Engineer: The target is an ArsR/SmtB family transcription factor from Rathayibacter, possibly just one domain: MTSEPGTPDVPALPPEVLLTQAVLAKKNGEVIRALWGETGMYFGDLKRSVDMTDASLSRCLSTLESAGIVRVSTHLPPGGRRGVSVMYSIDTERFDEVLNGFTLWIKSNHTP

The starting design is a 64-residue minibinder: SGELIELAMQLLALYQELMAHPEKHEEIARKAEEVKKRLEKAKGSEKLKRNIMNLYEAIIELAQ

Here is the predicted structure of the unmutated complex.
Amino acid sequence: MTSEPGTPDVPALPPEVLLTQAVLAKKNGEVIRALWGETGMYFGDLKRSVDMTDASLSRCLSTLESAGIVRVSTHLPPGGRRGVSVMYSIDTERFDEVLNGFTLWIKSNHTP
Amino acid sequence: SGELIELAMQLLALYQELMAHPEKHEEIARKAEEVKKRLEKAKGSEKLKRNIMNLYEAIIELAQ
Repeated sequence: MTSEPGTPDVPALPPEVLLTQAVLAKKNGEVIRALWGETGMYFGDLKRSVDMTDASLSRCLSTLESAGIVRVSTHLPPGGRRGVSVMYSIDTERFDEVLNGFTLWIKSNHTP
Repeated sequence: SGELIELAMQLLALYQELMAHPEKHEEIARKAEEVKKRLEKAKGSEKLKRNIMNLYEAIIELAQ
């Protein structure tokens, strides 16, 4: 594996490994489990379903959204203009893609 | 149900342990087989169960 010109000597991992490592973090897995099978959850509802701080949950959701596993939609509360409610849901097809990609990577690394 | 996701997480954690401690490959294989037994009984999407089973098979082959 070669470094890019001008880049510090940071090791590069295959994208499927990086995505799986994001998913594998214990707290990210808890978030996925809480959302699985739901049509969507607001932050407060999700917070009641997991055992982590607000900051940790926000970081988990950001990481999972960047991986494409969590979808974010905005929702205007009825009668109010003070805030936008953010609803989180799982893209199950994307989760399957990440899992399969990782499996294929393992098989390629194992086969000479 | 979150059982399938939990099983996937357990297999991925076993993969990480195998990479960090390859000398434990026999113990890790036994733990993965226990996950597989739970997977076979678990309720949920058949597509997801198949994908998790494929992950198990890849890990067990690596642990041999």

How does it sit?

Analyst: All structures and binding effects here are computed, not measured. On binder helix 1, Ile5 lies against target Ile32, Arg33, Trp36 and Phe95, and Glu6 forms a salt bridge with Arg33. Binder Met9, Leu12, Tyr15 and Gln16 continue along a surface including target Val23, Leu24, Phe102 and Ile106. On binder helix 3, Lys47, Leu48, Leu55, Ala58 and Leu62 follow the target from Phe95 to His110.

Engineer: Binder Tyr15 touches target Phe102 and Ile106, while Glu61 has no steady partner. Hypothetically, would Y15D with E61D make binding worse or better?

Analyst: Worse, by prediction. Asp15 keeps both neighbours and Asp61 grazes target His110, but binder Glu6 loses its salt bridge. A charge beside hydrophobic side chains is probably costly.

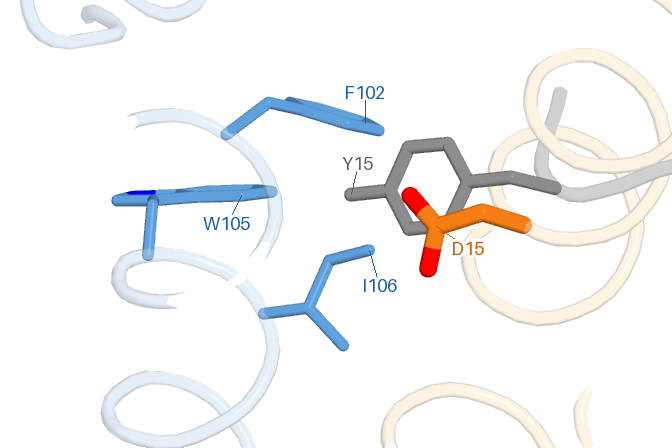
Y15D, with the old side chain gray, the new one orange, and target Phe102, Trp105 and Ile106 blue. These views use one predicted model apiece and draw its polar contacts as dashes; a bond that most other predictions lack is treated as absent in the text.

Engineer: Binder Ala58 rests against target Ile106 and Lys107. Assume A58Q were introduced, with E61H at the unengaged Glu61. Is binding predicted to drop?

Analyst: No, it's predicted to stay level, so the start remains the incumbent. Gln58 keeps only Lys107, and His61 brushes target Pro112.

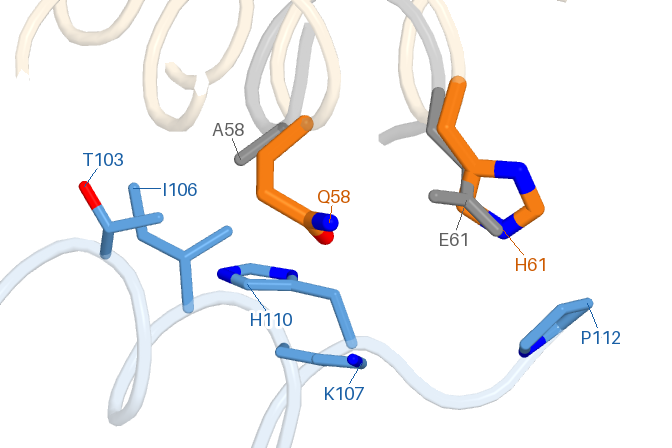
A58Q and E61H near target Ile106, Lys107, His110 and Pro112.

Engineer: Binder Asn51 skims target Asp96, Leu99 and Asn100, and Tyr15 meets Phe102 and Ile106. Before I order Y15I with N51M, do they hurt binding?

Analyst: Yes, predicted binding suffers greatly. The candidate has no reliable placement on the target, so contacts can't explain the loss or separate the replacements.

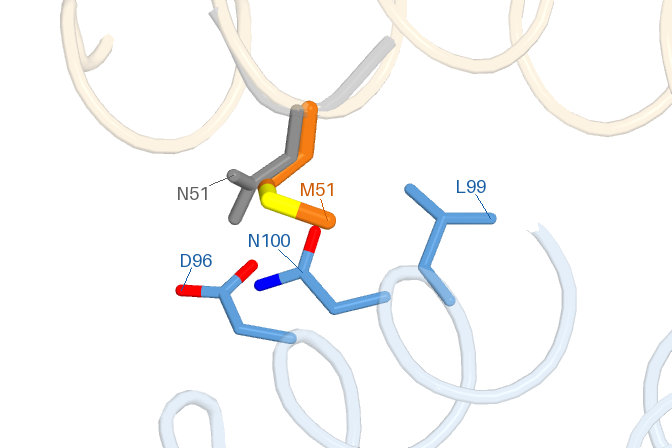
N51M laid onto the incumbent's pose, beside target Asp96, Leu99 and Asn100.

Engineer: Y15V with A58L changes two binder residues that share target Ile106. Tag that candidate's prediction: better, worse or tie.

Analyst: Worse, by far, and its position on the target is uncertain. Valine may leave a gap where the ring was, or leucine may crowd alanine's spot.

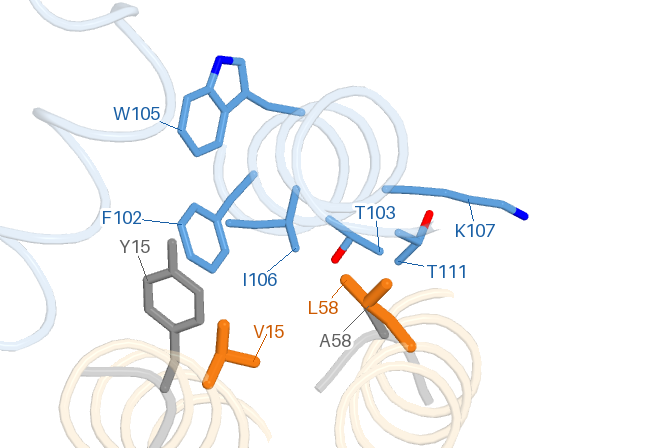
Y15V and A58L with target Phe102, Trp105, Ile106 and Lys107.

Engineer: In binder helix 1, Gly2 just reaches target Arg33, and Ala8 has no lasting contact. Would G2E with A8V make binding worse or better?

Analyst: Better, in the predictions, and this becomes the incumbent. Val8 settles against target Leu99, while Glu2 only grazes Arg33 and Trp36. Valine's extra methyl groups plausibly fill hydrophobic space, though neither replacement is isolated here.

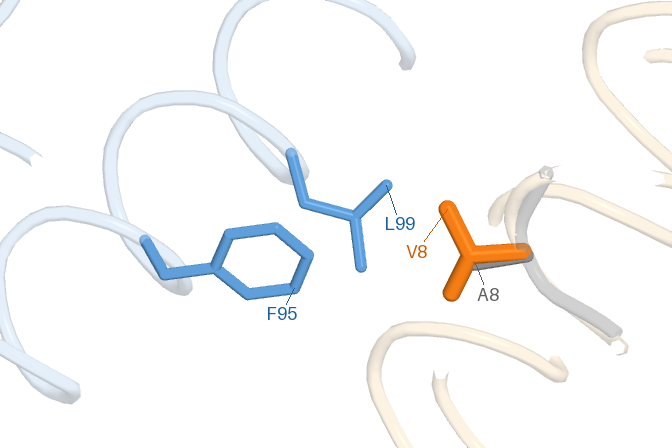
A8V beside target Phe95 and Leu99.

Engineer: Binder Lys47 lies against target Asp96, and Leu62 now against Ile106 and His110. Assume K47R and L62F were introduced. Is binding predicted to drop?

Analyst: No, it's predicted to hold, and the incumbent stays. Arg47 forms a salt bridge with Asp96, but Phe62 keeps only His110, and binder Asn51 loses a hydrogen bond to target Asn100. Gains and losses may cancel.

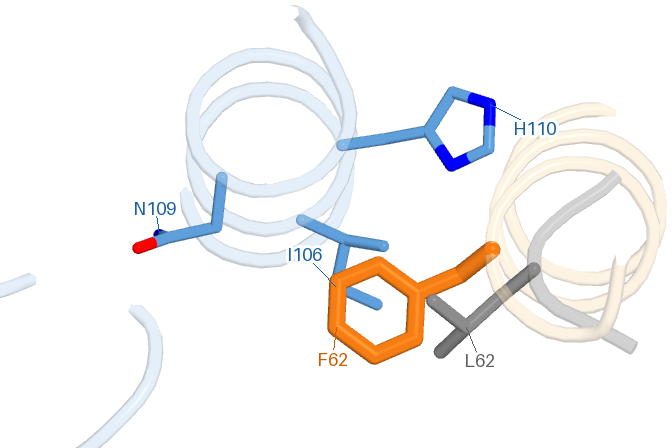
L62F beside target Ile106, Asn109 and His110.

Engineer: Binder Tyr15 and Leu55 both lean on target Phe102. Before Y15D with L55E goes on the order sheet, does it hurt binding?

Analyst: Yes, predicted binding suffers badly, and no dependable bound arrangement emerges. Two carboxylates would likely have to shed water against a hydrophobic patch that offers little in return.

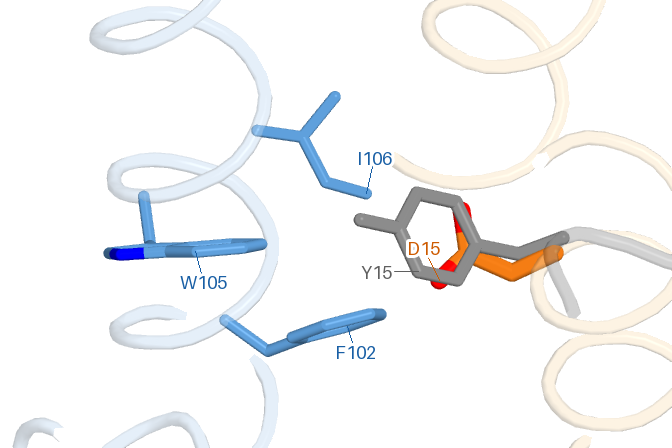
Y15D laid onto the incumbent's pose, with target Phe102, Trp105 and Ile106.

Engineer: Return to binder Lys47, on target Asp96, and Leu62, on Ile106 and His110. Tag K47Q with L62Y: better, worse or tie.

Analyst: A predicted tie, so neither is kept. Tyr62 holds both neighbours, Gln47 hardly reaches Asp96, and binder Asn51 again loses its hydrogen bond. Position 62 seems to have room for a ring here.

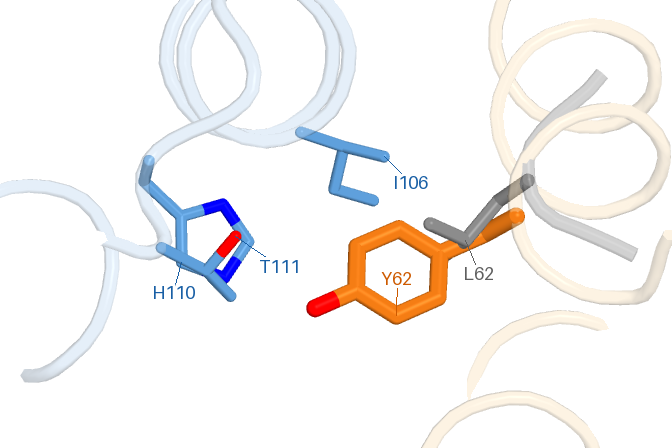
L62Y beside target Ile106, His110 and Thr111.

Engineer: The incumbent's Glu6 only brushes target Arg33, and its Leu12 touches Leu24 and Phe102. Hypothetically, would E6Y with L12M make binding worse or better?

Analyst: Better, as modelled, making this the incumbent. Tyr6 lies against Arg33, Met12 adds target Thr20 to leucine's contacts, and binder Lys47 gains a salt bridge with target Asp96. A ring can offer arginine a broad surface, and flexible methionine reaches farther than leucine. Either or both could explain the gain.

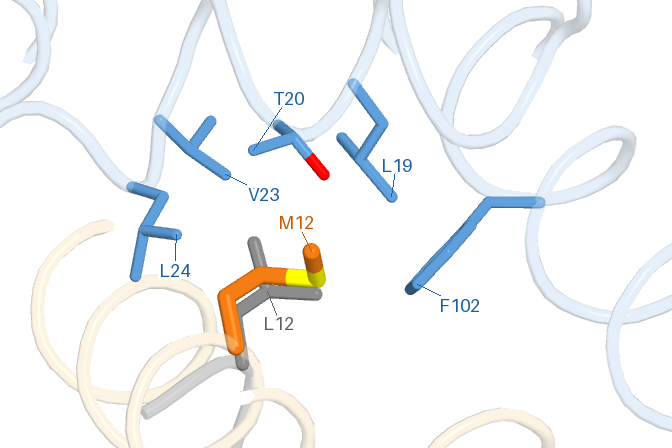
L12M among target Thr20, Val23, Leu24 and Phe102.

Engineer: Binder Glu2 skims target Arg33 and Trp36, and Tyr15 still meets Phe102 and Ile106. Assuming E2G and Y15F, is binding predicted to drop?

Analyst: No, it's predicted to stay level, and the incumbent stands. Phe15 keeps both contacts, and the Gly2 backbone forms a hydrogen bond with Arg33. That suggests the tyrosine hydroxyl and the glutamate side chain are dispensable.

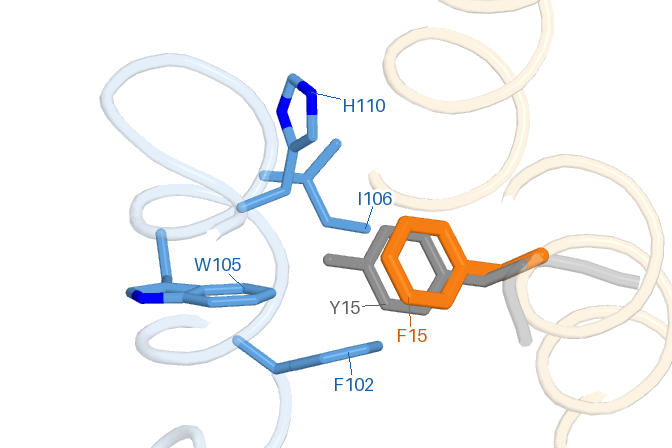
Y15F with target Phe102, Trp105, Ile106 and His110.

Engineer: Binder Met9 now spans target Lys26, Gly29 and Arg33, and Lys47 pairs with Asp96. Before I order M9I with K47Y, do they hurt binding?

Analyst: Yes, binding is expected to suffer. Ile9 trades Lys26 for target Val23, and Tyr47 touches Asp96 without a salt bridge. The lost charge pair or isoleucine's stiffer, branched shape could be responsible.

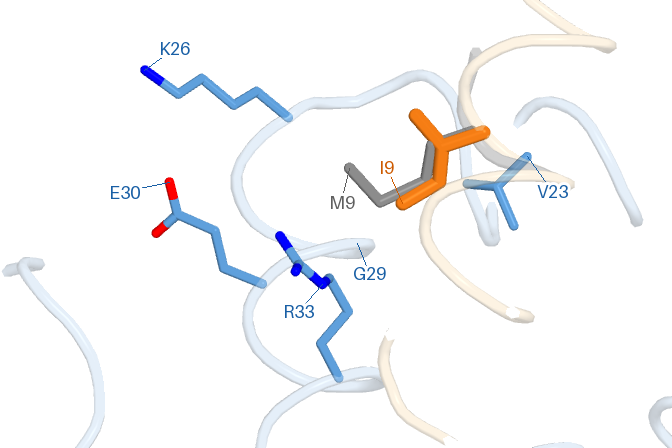
M9I among target Val23, Lys26, Gly29 and Arg33.

Engineer: Binder Tyr15 covers target Phe102 and Ile106, and Ala58 meets Ile106 and Lys107. Tag Y15I with A58V: better, worse or tie.

Analyst: Worse, by prediction. Val58 retains alanine's partners, but Ile15 loses Ile106, and binder Lys47 loses its salt bridge. Isoleucine probably can't cover the patch as a ring does, though valine may contribute to the loss.

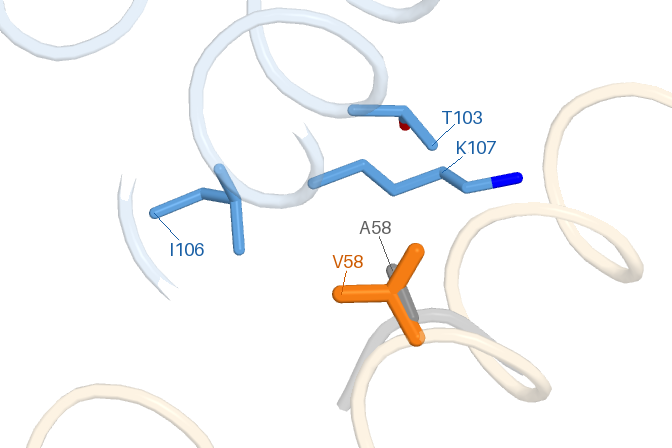
A58V beside target Thr103, Ile106 and Lys107.

Engineer: At those same binder positions around target Ile106, would Y15G with A58D make binding worse or better?

Analyst: Far worse, in the predictions. Gly15 scarcely reaches target Phe102 and Ile106, and Asp58 keeps only Lys107. Contacts shift elsewhere too, with binder Ile5 losing target Ile32 and binder Leu48 losing target Phe95. Glycine likely leaves a cavity and loosens the helix, while aspartate brings charge near Ile106.

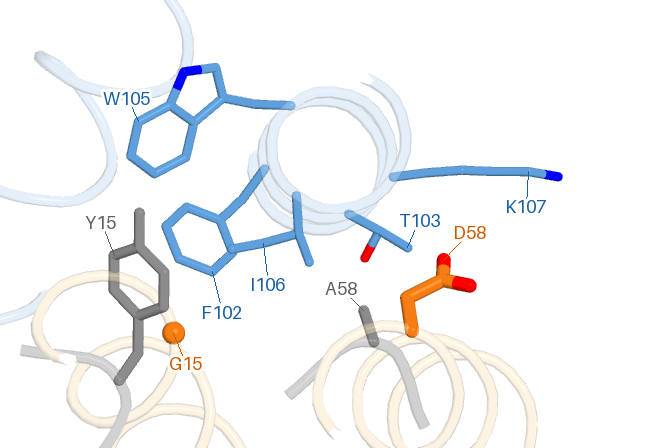
Y15G and A58D with target Phe102, Trp105, Ile106 and Lys107.

Engineer: Binder Ile5 nestles among target Ile32, Arg33, Trp36 and Phe95, and Leu55 rests on Phe102. Assume I5P and L55V were introduced. Is binding predicted to drop?

Analyst: Yes, it's predicted to drop steeply. Pro5 keeps only Arg33 and Trp36, and Val55 merely grazes target Leu99, Phe102 and Thr103. Both smaller residues appear to give up hydrophobic packing, and proline may also distort helix 1.

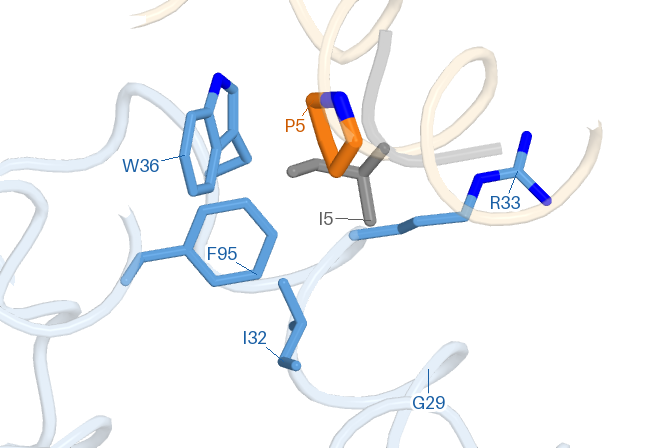
I5P among target Ile32, Arg33, Trp36 and Phe95.

Engineer: Binder Ser1, ahead of helix 1, has no steady contact, and Leu62 now rests on target His110 alone. Before I order S1D with L62F, do they hurt binding?

Analyst: Yes, predicted binding suffers severely. Asp1 lies against target Trp36 and Phe62 keeps His110, which hardly explains so large a loss. L62F is tolerated in an earlier candidate, so suspicion falls on the charge beside tryptophan, but the backgrounds differ.

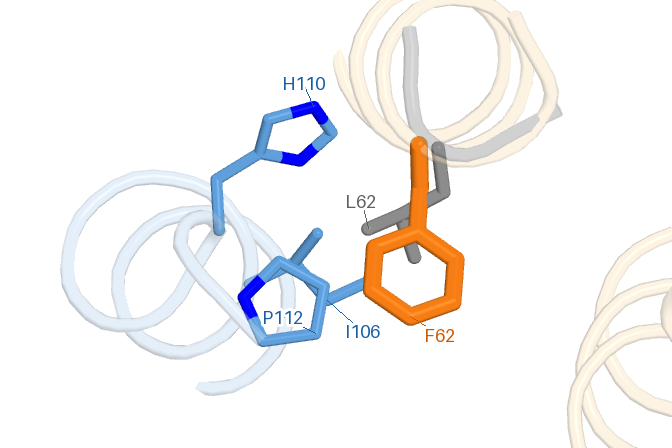
L62F beside target Ile106, His110 and Pro112.

Engineer: S1G with E2G replaces the binder's free Ser1 and its Glu2, which brushes target Arg33 and Trp36. Tag it: better, worse or tie.

Analyst: A tie, as computed, leaving the incumbent in place. Gly1 skims Trp36, and the Gly2 backbone forms a hydrogen bond with Arg33. This tip apparently needs neither side chain.

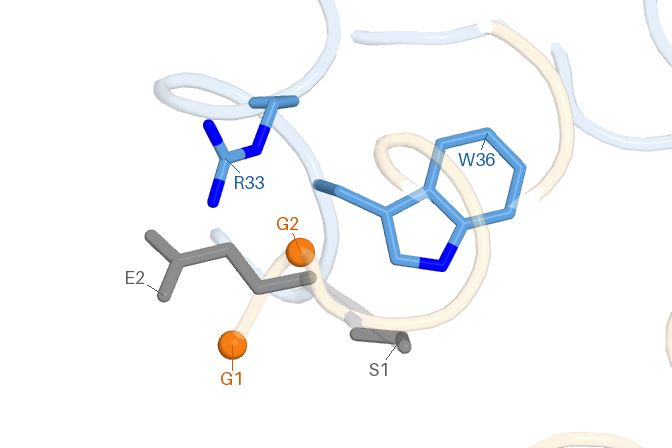
S1G and E2G beside target Arg33 and Trp36.

Engineer: With binder Tyr15 on target Phe102 and Ile106, and Glu61 unengaged, would Y15F with E61M make binding worse or better?

Analyst: Neither, by prediction, so they aren't carried forward. Phe15 preserves both contacts, and Met61 reaches target His110. The ring again seems sufficient, and extra packing at this edge appears to add little.

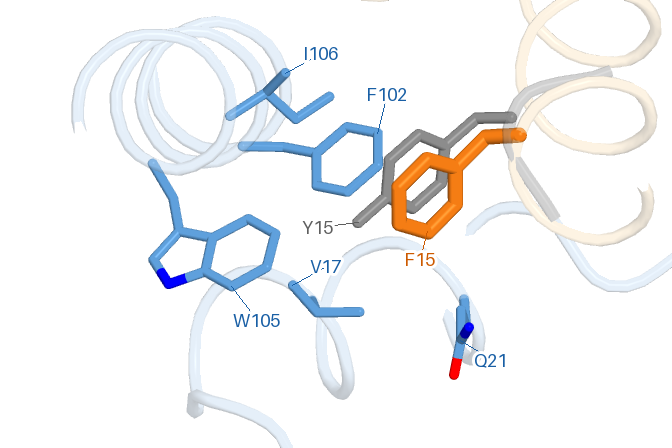
Y15F with target Phe102, Trp105 and Ile106.

Engineer: Which design is best overall?

Analyst: The incumbent carrying G2E, E6Y, A8V and L12M, which has a confidently modelled interface and is predicted to bind far better than the start: SEELIYLVMQLMALYQELMAHPEKHEEIARKAEEVKKRLEKAKGSEKLKRNIMNLYEAIIELAQ

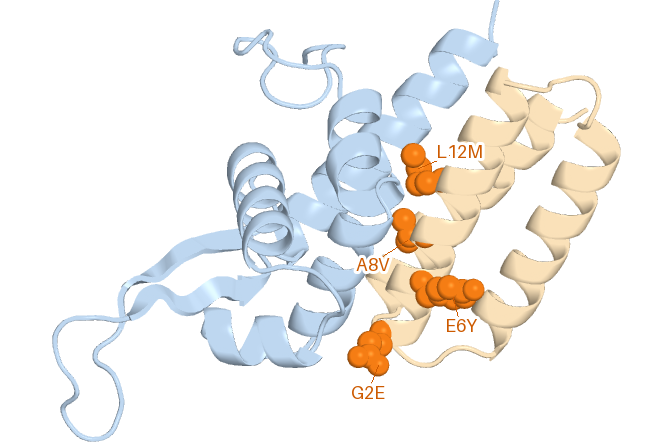
The final complex, with the target pale blue, the binder pale orange, and side chains that differ from the start as orange spheres.

Engineer: What does this target want from a binder?

Analyst: The predictions favor a largely hydrophobic face across two helices, though paired replacements leave individual roles inferred. Binder position 15 wants an aromatic ring, tyrosine or phenylalanine, over target Phe102 and Ile106. Every candidate without one fares worse.

Elsewhere on helix 1, they favor Ile5 against target Ile32, Trp36 and Phe95, Tyr6 on target Arg33, and Val8 on target Leu99. Flexible methionines at 9 and 12 reach target Lys26 and Thr20, respectively. On helix 3, the favored design keeps Leu48 on target Trp36 and Phe95, Leu55 on target Phe102, and a positive charge at 47 facing target Asp96. Alanine suffices at 58, with glutamine tolerated, and positions 2 and 61 look permissive.

The predictions argue against acidic residues beside the hydrophobic patches, proline within helix 1, and smaller side chains at binder positions 5, 15 and 55.